# Fitting an antibody Fv to an acidic site on a DUF433 protein

Carboxylates are costly to bury without a partner, while nonpolar side chains favor being covered. This site, on a DUF433 domain-containing protein from Terriglobia, posed both problems, with acidic helical residues lying beside methionine, proline and phenylalanine. All structures and outcomes here are a model's predictions, plausible but untested by experiment.

Target: MSDSEEVARAITRDPETMHGVPVFSGTRVPVQTLFECIEGGDSLAEFLEGFPTVSSDLAIDALEEAKHLLLARTS

Starting Fv: VH: QVQLVQSGAEVKKPGASVKVSCKASGYTFTNYFISWVRQAPGQGIEWMGWINSKDGTTNYAQKVQGRVTMTTDRSTSTAYMDLRSLRSDDTAVYYCARMRFYKYLGIYYPLGIDVWGQGTTVTVSS VL: DVVMTQSPLSLPVTLGQPASISCRSSQSLEDEFGQTNLNWFQQRPGQSPRRLIYKASYRASGVPDRFSGSGSGTDFTLKISRVEAEDVGFYYCMQDLQLPETFGGGTKVEIK

Modelled complex:
């Protein structure tokens, strides 16, 4: 519950922003850019350099939520 | 350490061609584009084109379209720029540079040029 | 193509004093991610360019904090708070919003 509430703060949807795809809160950067950059071989630092409107804290929050969701599925 | 090391200076006559090499080290070559630019004496920097190191896809500046070929050799992590039918106004320092990109909905978005080669001086004189 | 206009073309400075370089683009450099695709490069005499500032205001790794970038839309500024002897050379703005990347004409910084 607390983790879901923090994800809602870190990630927003707005139909007027990027056609409603989930973005990092306060930015126009889709959350998927983090995962696609990492999958493509970028470090977190390299992602943050490429999309600097995303704070380190927002990126870490998104990774923590993904981790939480994955671990919850296995239980 | 990320490095781009270019081939040595060239002196050419009008009508000849030149092939500049750019050897990359310290990173995964296929994860980045190589952008080529040039700087004529006393002038600003002019973009010539880029090449996607993974699949060889290129985009050339209109000013050099038809005279330039950019290639890569993934096995040696080396990019090449071949400029043909040289003119005196092709005299410049030619740079390769590593360009980051992000692909979103089929479109490539540049994420910056972060590393430059040392430059290759090409002099075209009669 | 996006036209980049720098001023001044030549900037004589006194050591220890501030310096300011202006760059203007022919169109907004903001992308759909809300980021401003303006870069500043330094080219010391006899050297290749190196990146100082990316996304208008972010310092590249290893760049001293006396360098700062600002601006949005079409008007941008590079500032050196206290010029040092090693800061002599050419400075270029560059847009990478769209291909082709285009550069400003350059500003020569020299000690007077």
């Amino acid at each position: 519950m607390s983790d879901s509430e923090e994800v809602a703060r870190a990630i927003t949807r707005d139909p007027e922003t990027m056609h409603g795809v989930p973005v990092f809160s306060g930015t126009r950067v889709p959350v998927q850019t983090l995962f696609e950059c990492i999958e493509g071989g970028d470090s977190l630092a390299e992602f943050l350099e490429g999309f600097p409107t995303v704070s380190s804290d927002l990126a870490i929050d998104a990774l923590e939520e993904a981790k939480h969701l994955l671990l919850a599925r296995t239980s | 350490q990320v490095q781009l090391v270019q081939s040595g200076a060239e002196v050419k006559k009008p009508g000849a061609s030149v092939k500049v090499s750019c050897k990359a080290s310290g990173y995964t070559f296929t994860n980045y584009f190589i952008s080529w630019v040039r700087q004529a004496p006393g002038q600003g920097i002019e973009w010539m084109g880029w090449i996607n190191s993974k699949d060889g896809t290129t985009n050339y500046a209109q000013k050099v379209q038809g005279r330039v070929t950019m290639t890569t050799d993934r096995s040696t992590s080396t990019a090449y720029m071949d400029l043909r039918s040289l003119r005196s106004d092709d005299t410049a320092v030619y740079y390769c540079a590593r360009m980051r990109f992000y692909k979103y909905l089929g479109i490539y978005y540049p994420l910056g040029i972060d590393v430059w080669g040392q430059g290759t001086t090409v002099t075209v004189s009669s | 193509d996006v036209v980049m206009t720098q001023s001044p073309l030549s900037l004589p400075v006194t050591l220890g004093q501030p310096a300011s370089i202006s760059c203007r683009s022919s169109q907004s450099l903001e992308d759909e991610f809300g980021q401003t695709n303006l870069n500043w490069f330094q080219q010391r005499p006899g050297q290749s360019p190196r990146r100082l500032i990316y996304k208008a205001s972010y310092r590249a790794s290893g760049v001293p904090d006396r360098f700062s970038g600002s601006g949005s839309g079409t008007d941008f500024t590079l500032k050196i708070s206290r010029v040092e002897a090693e800061d002599v050379g050419f400075y270029y703005c560059m847009q990478d919003l769209q291909l082709p990347e285009t550069f400003g004409g350059g500003t020569k910084v020299e000690i007077k």

Numbering runs sequentially along each chain. Binder residues are marked VH or VL, and all others belong to the target.

At the start, VH Y32 and VH R100 engaged the acidic patch of D42, E46 and E49. VH Y104 and VL F33 covered M18 and P30, while VL residues surrounded P52. Each design was built from, and compared with, the best so far, called the incumbent.

## Design 1

VH Y104F/VH L111F/VL Y54G came out far behind in the prediction. VH F104 still covered M18 and P30, but VH F111 kept G50 while losing F51. Glycine at VL 54 gave up the tyrosine's packing against E49 and P52, and VH Y102 lost its hydrogen bond to E36. Thinner packing may explain the drop, though no mutation was isolated.

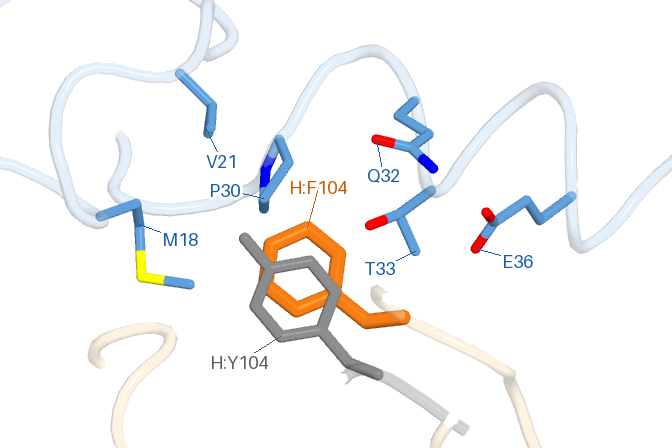
VH Y104F near target M18, P30 and Q32, with the old side chain gray, the new one orange and target residues blue. These views use one predicted model apiece and draw its polar contacts as dashes; the text follows the consensus of the predictions, so the two can differ.

## Design 2

VH Y32F/VH Y104Q/VL Y58F was predicted to leave binding about unchanged. Removing the hydroxyls cost VH 32 its hydrogen bond to E46 and VL 58 its bond to the P52 backbone, although VL F58 still lay against P52. VH Q104 only grazed Q32 and E36. These tyrosines seemed replaceable in this combination, perhaps helped by new packing between VL Q35 and T53.

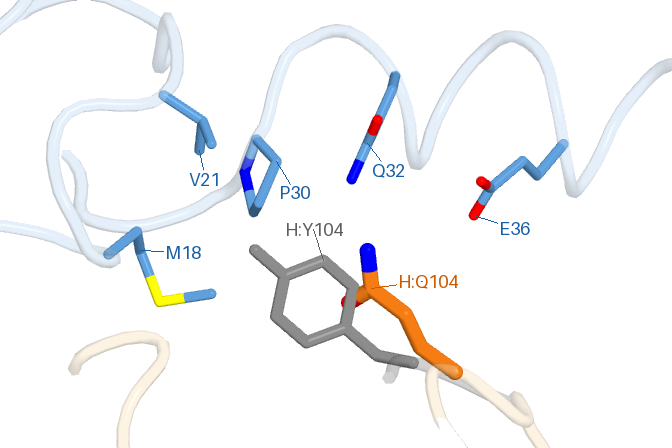
VH Y104Q near target M18, P30, Q32 and E36.

## Design 3

VH R100I/VH Y104L/VL E32W was expected to reduce affinity sharply. The model found no reliable pose, so only the old contacts offered clues. VH R100 had formed salt bridges with D42 and E49, which isoleucine cannot do. The other mutations changed residues that had touched M18.

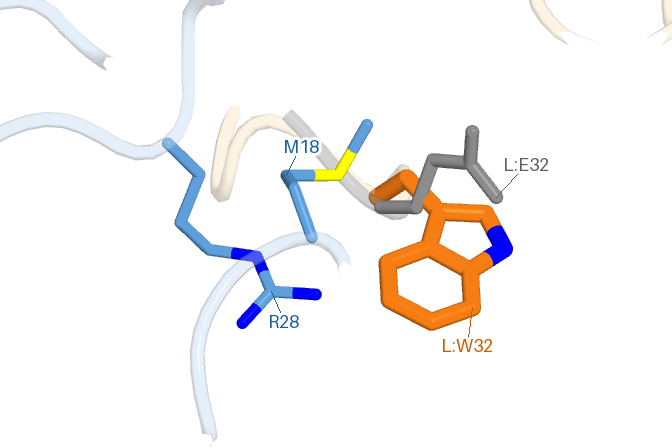
VL E32W beside target M18 and R28.

## Design 4

VH Y32K/VH R100I/VL Y58N came out behind in the prediction. VH I100 made no lasting contact, whereas VH K32 traded the hydrogen bond to E46 for a salt bridge with D42. VL N58 stayed against P52 without the backbone bond. The lysine may have partly replaced the lost positive charge.

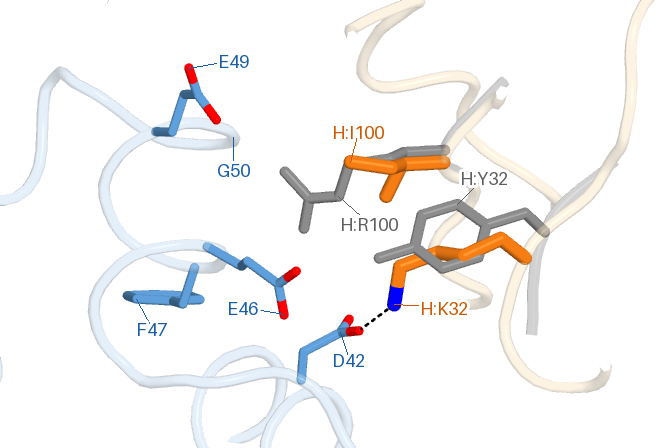
VH R100I and VH Y32K near target D42, E46 and E49.

## Design 5

VH Y102F/VL E30D/VL Y54R was predicted to boost binding and became the incumbent. The framework tyrosine at VL 54 had only packed against E49 and P52. Arginine instead gave E49 a salt bridge and a backbone hydrogen bond, and VH D114 no longer sat near that like charge. VH F102 kept T33 and F51 but lost C37 and the bond to E36, while VL 30 stayed out of contact. Better charge pairing was a plausible cause, though the mutations were not separated.

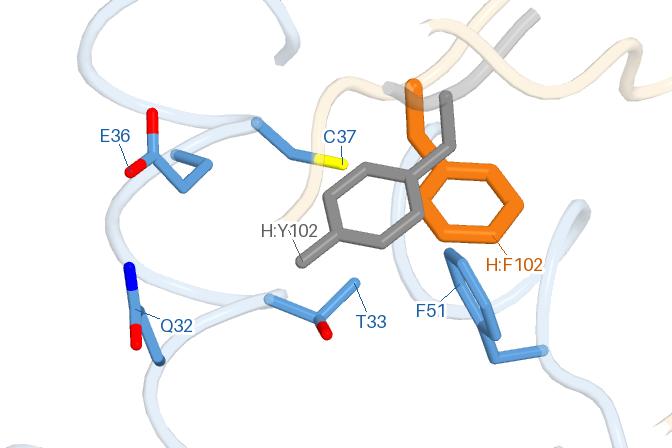
VH Y102F among target T33, E36, C37 and F51.

## Design 6

VH R100I/VL F33E/VL Q35M was predicted to diminish binding greatly. No dependable complex emerged. The design removed a cation from the acidic patch, put a carboxylate where VL F33 had covered M18 and P30, and dropped the amide that had bonded to the G50 backbone. Any of these could have hurt.

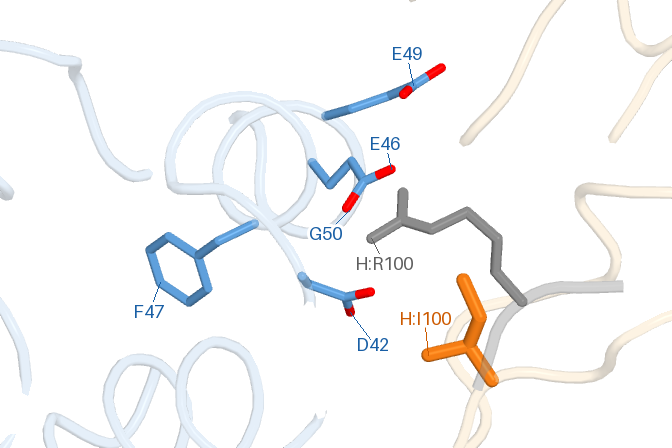
VH R100I near target D42, E46 and E49.

## Design 7

In the prediction, VH Y32P/VH R100F/VL R54Q fell far behind. Its placement on the target was uncertain. Both arginines that had paired with E49 became neutral, and proline could not reproduce the VH Y32 bond to E46, probably leaving the acidic patch short of partners.

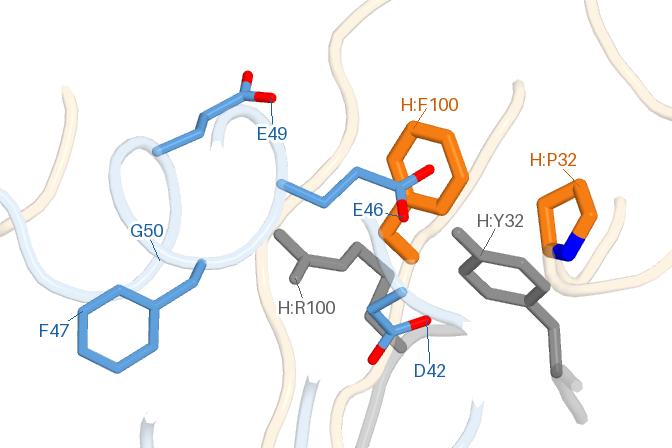
VH R100F and VH Y32P near target D42, E46 and E49.

## Design 8

For VH Y32L/VL G34K/VL Y58W, the expected reduction in affinity was large. The Fv adopted a different pose. VL W58 reached V29 and F51 as well as P52, VH L32 lost E46, and VL K34 lay against R28, which the glycine had only brushed. Added bulk or neighboring positive charges may have disfavored the old arrangement.

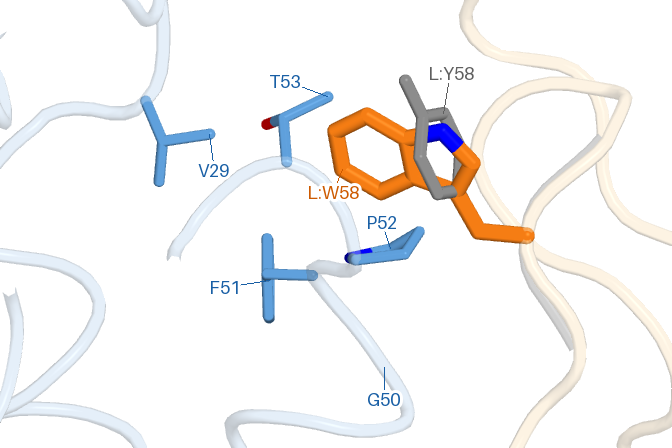
VL Y58W near target V29, F51 and P52, with the old binder laid onto the new pose.

## Design 9

VL E32R/VL G34R/VL R54N came out well behind in the prediction, with no trustworthy pose. VL E32 had bonded to R28 through its backbone, so both new arginines were introduced near a target cation. Meanwhile, VL 54 lost its charge beside E49. Positive charge appeared to have moved to a less suitable place.

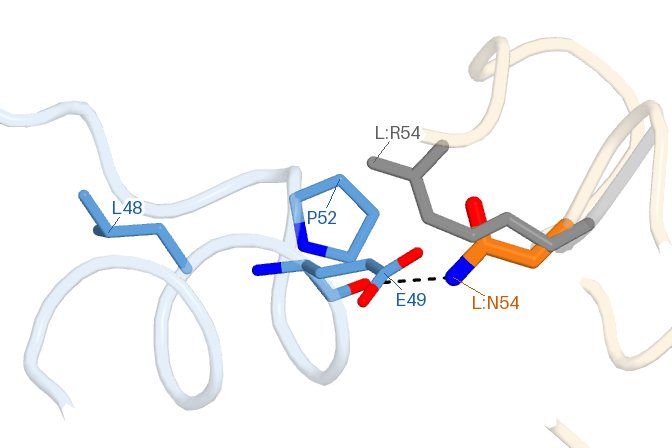
VL R54N beside target L48, E49 and P52.

## Design 10

VH R100H/VL Q35R/VL Y58F was predicted to diminish binding severely. The model could not settle on a complex. Histidine, shorter than arginine and mostly neutral, was unlikely to span D42 and E49, and VL R35 may have fitted poorly where glutamine had met G50 and F51. VL Y58F had been tolerated in design 2, making it a weaker suspect.

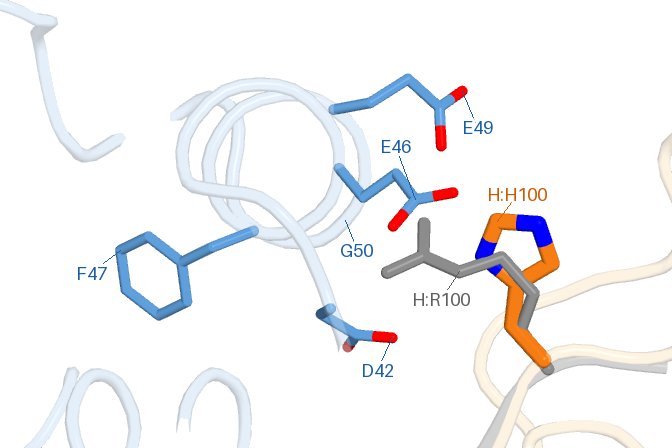
VH R100H near target D42, E46 and E49, with the variant laid onto the earlier design's pose.

## Design 11

VL K55L was expected to enhance affinity and was carried forward as the incumbent. Both side chains packed against P52, but leucine could presumably cover the nonpolar ring without bringing a charge along. The gain belonged to this mutation alone, and came despite the loss of a salt bridge between VL R51 and E49.

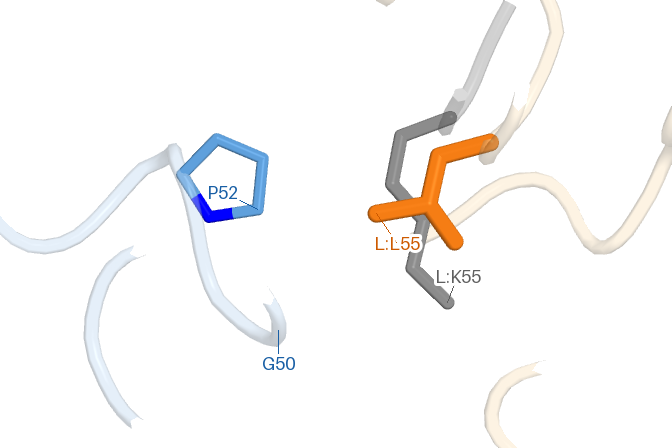
VL K55L beside target G50 and P52.

## Design 12

VH Y104A/VL F33N/VL Y58N trailed far behind in the prediction and lacked a credible pose. The rings it removed had covered M18, P30, Q32 and P52. Smaller replacements probably left too little surface for packing, especially as both VH 104 and VL 33 had rested on P30.

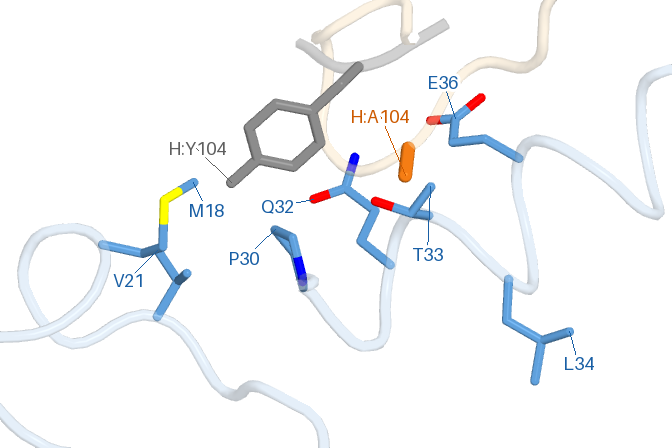
VH Y104A near target M18, P30 and Q32, with the variant laid onto the earlier design's pose.

## Design 13

VL S57P/VL L97G/VL E101L came out ahead in the prediction and became the incumbent. None of these positions, in CDR-L2 and CDR-L3, touched the target consistently before or after, so contacts did not explain the gain. An effect on loop shape was possible.

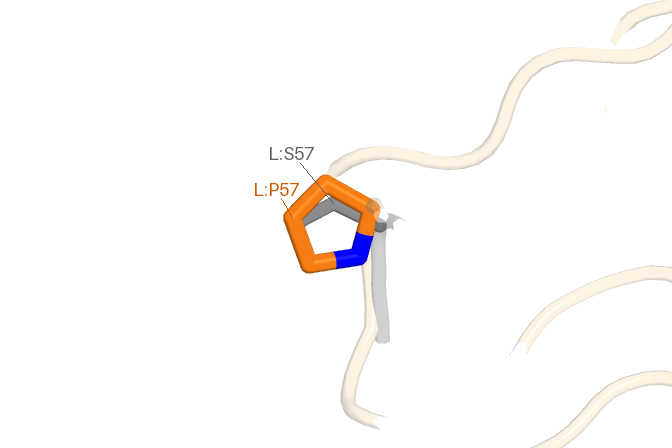
VL S57P, with no target residue close enough to be drawn.

## Design 14

VL F33L/VL G34M/VL Y58N was expected to reduce affinity substantially. No pose was well supported. Leucine kept VL 33 nonpolar but lacked the flat ring that had covered M18 and P30. Methionine may have crowded the glycine's place near R28 and T53, and asparagine offered P52 less surface.

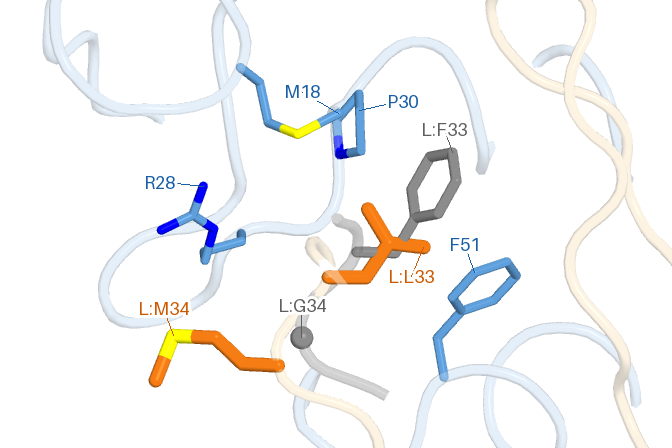
VL F33L and VL G34M near target M18, R28, P30 and F51.

## Design 15

VH Y32D/VH R100K/VL L55Y was predicted to diminish binding markedly. VH K100 formed salt bridges with D42 and E46 but lost E49 and the bond to the E46 backbone. VH D32 put a like charge near D42. VL Y55 kept P52 and added packing and a backbone hydrogen bond at G50, apparently too little to offset the poorer match at the acidic patch.

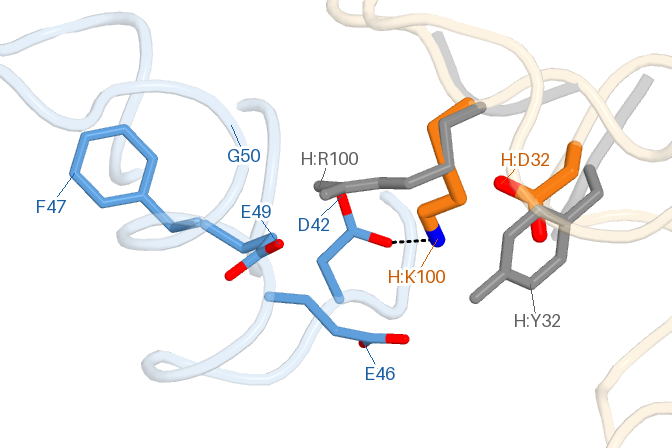
VH R100K and VH Y32D near target D42, E46 and E49.

## Design 16

VH L111N came out about level in the prediction, so the incumbent stayed. Asparagine gave up the leucine's packing on F51 but kept G50 and bonded to its backbone. VH R100 lost its salt bridges while still contacting the patch, and VL R51 regained its own with E49. The exchanges seemed to balance.

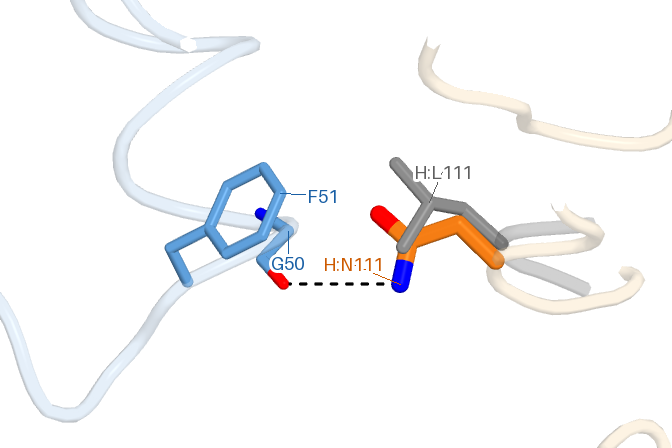
VH L111N beside target G50 and F51.

## What the predictions favor

The best design was design 13, which came out far ahead of the start in the prediction. It carried VH Y102F and VL E30D/Y54R/K55L/S57P/L97G/E101L.

Final Fv: VH: QVQLVQSGAEVKKPGASVKVSCKASGYTFTNYFISWVRQAPGQGIEWMGWINSKDGTTNYAQKVQGRVTMTTDRSTSTAYMDLRSLRSDDTAVYYCARMRFFKYLGIYYPLGIDVWGQGTTVTVSS VL: DVVMTQSPLSLPVTLGQPASISCRSSQSLDDEFGQTNLNWFQQRPGQSPRRLIRLAPYRASGVPDRFSGSGSGTDFTLKISRVEAEDVGFYYCMQDGQLPLTFGGGTKVEIK

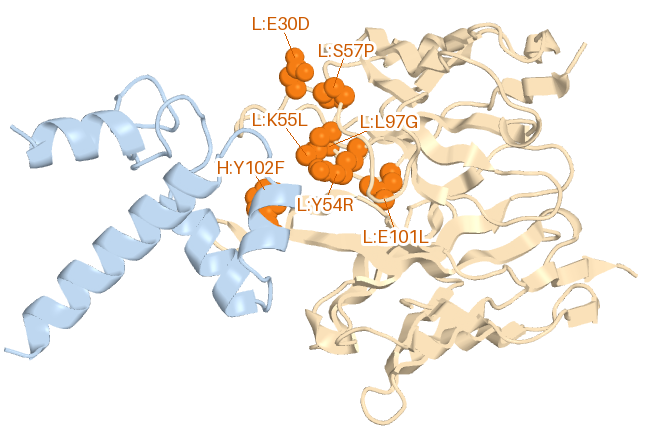
The whole final complex, with the target pale blue, the binder pale orange and side chains that differ from the start as orange spheres.

At the acidic patch, the predictions favored arginine at VH 100 and VL 54. In the final model, VH R100 paired with D42 and E49, while VL R54 packed against E49 and bonded to its backbone. Every design replacing either arginine fell behind, although always with other mutations present.

Elsewhere they favored nonpolar cover: VL F33 on M18 and P30, VH F102 on T33 and F51, and leucine at VL 55 beside an aromatic ring at VL 58 on P52. VL Q35 supplied an amide for the G50 backbone. There appeared to be some freedom at VH 32 (tyrosine or phenylalanine), VH 104 (tyrosine or glutamine) and VH 111 (leucine or asparagine).

With the same caution about combined mutations, the predictions argued against an acid near D42, cations near R28, a smaller or polar residue at VL 33, and any large side chain in place of VL G34.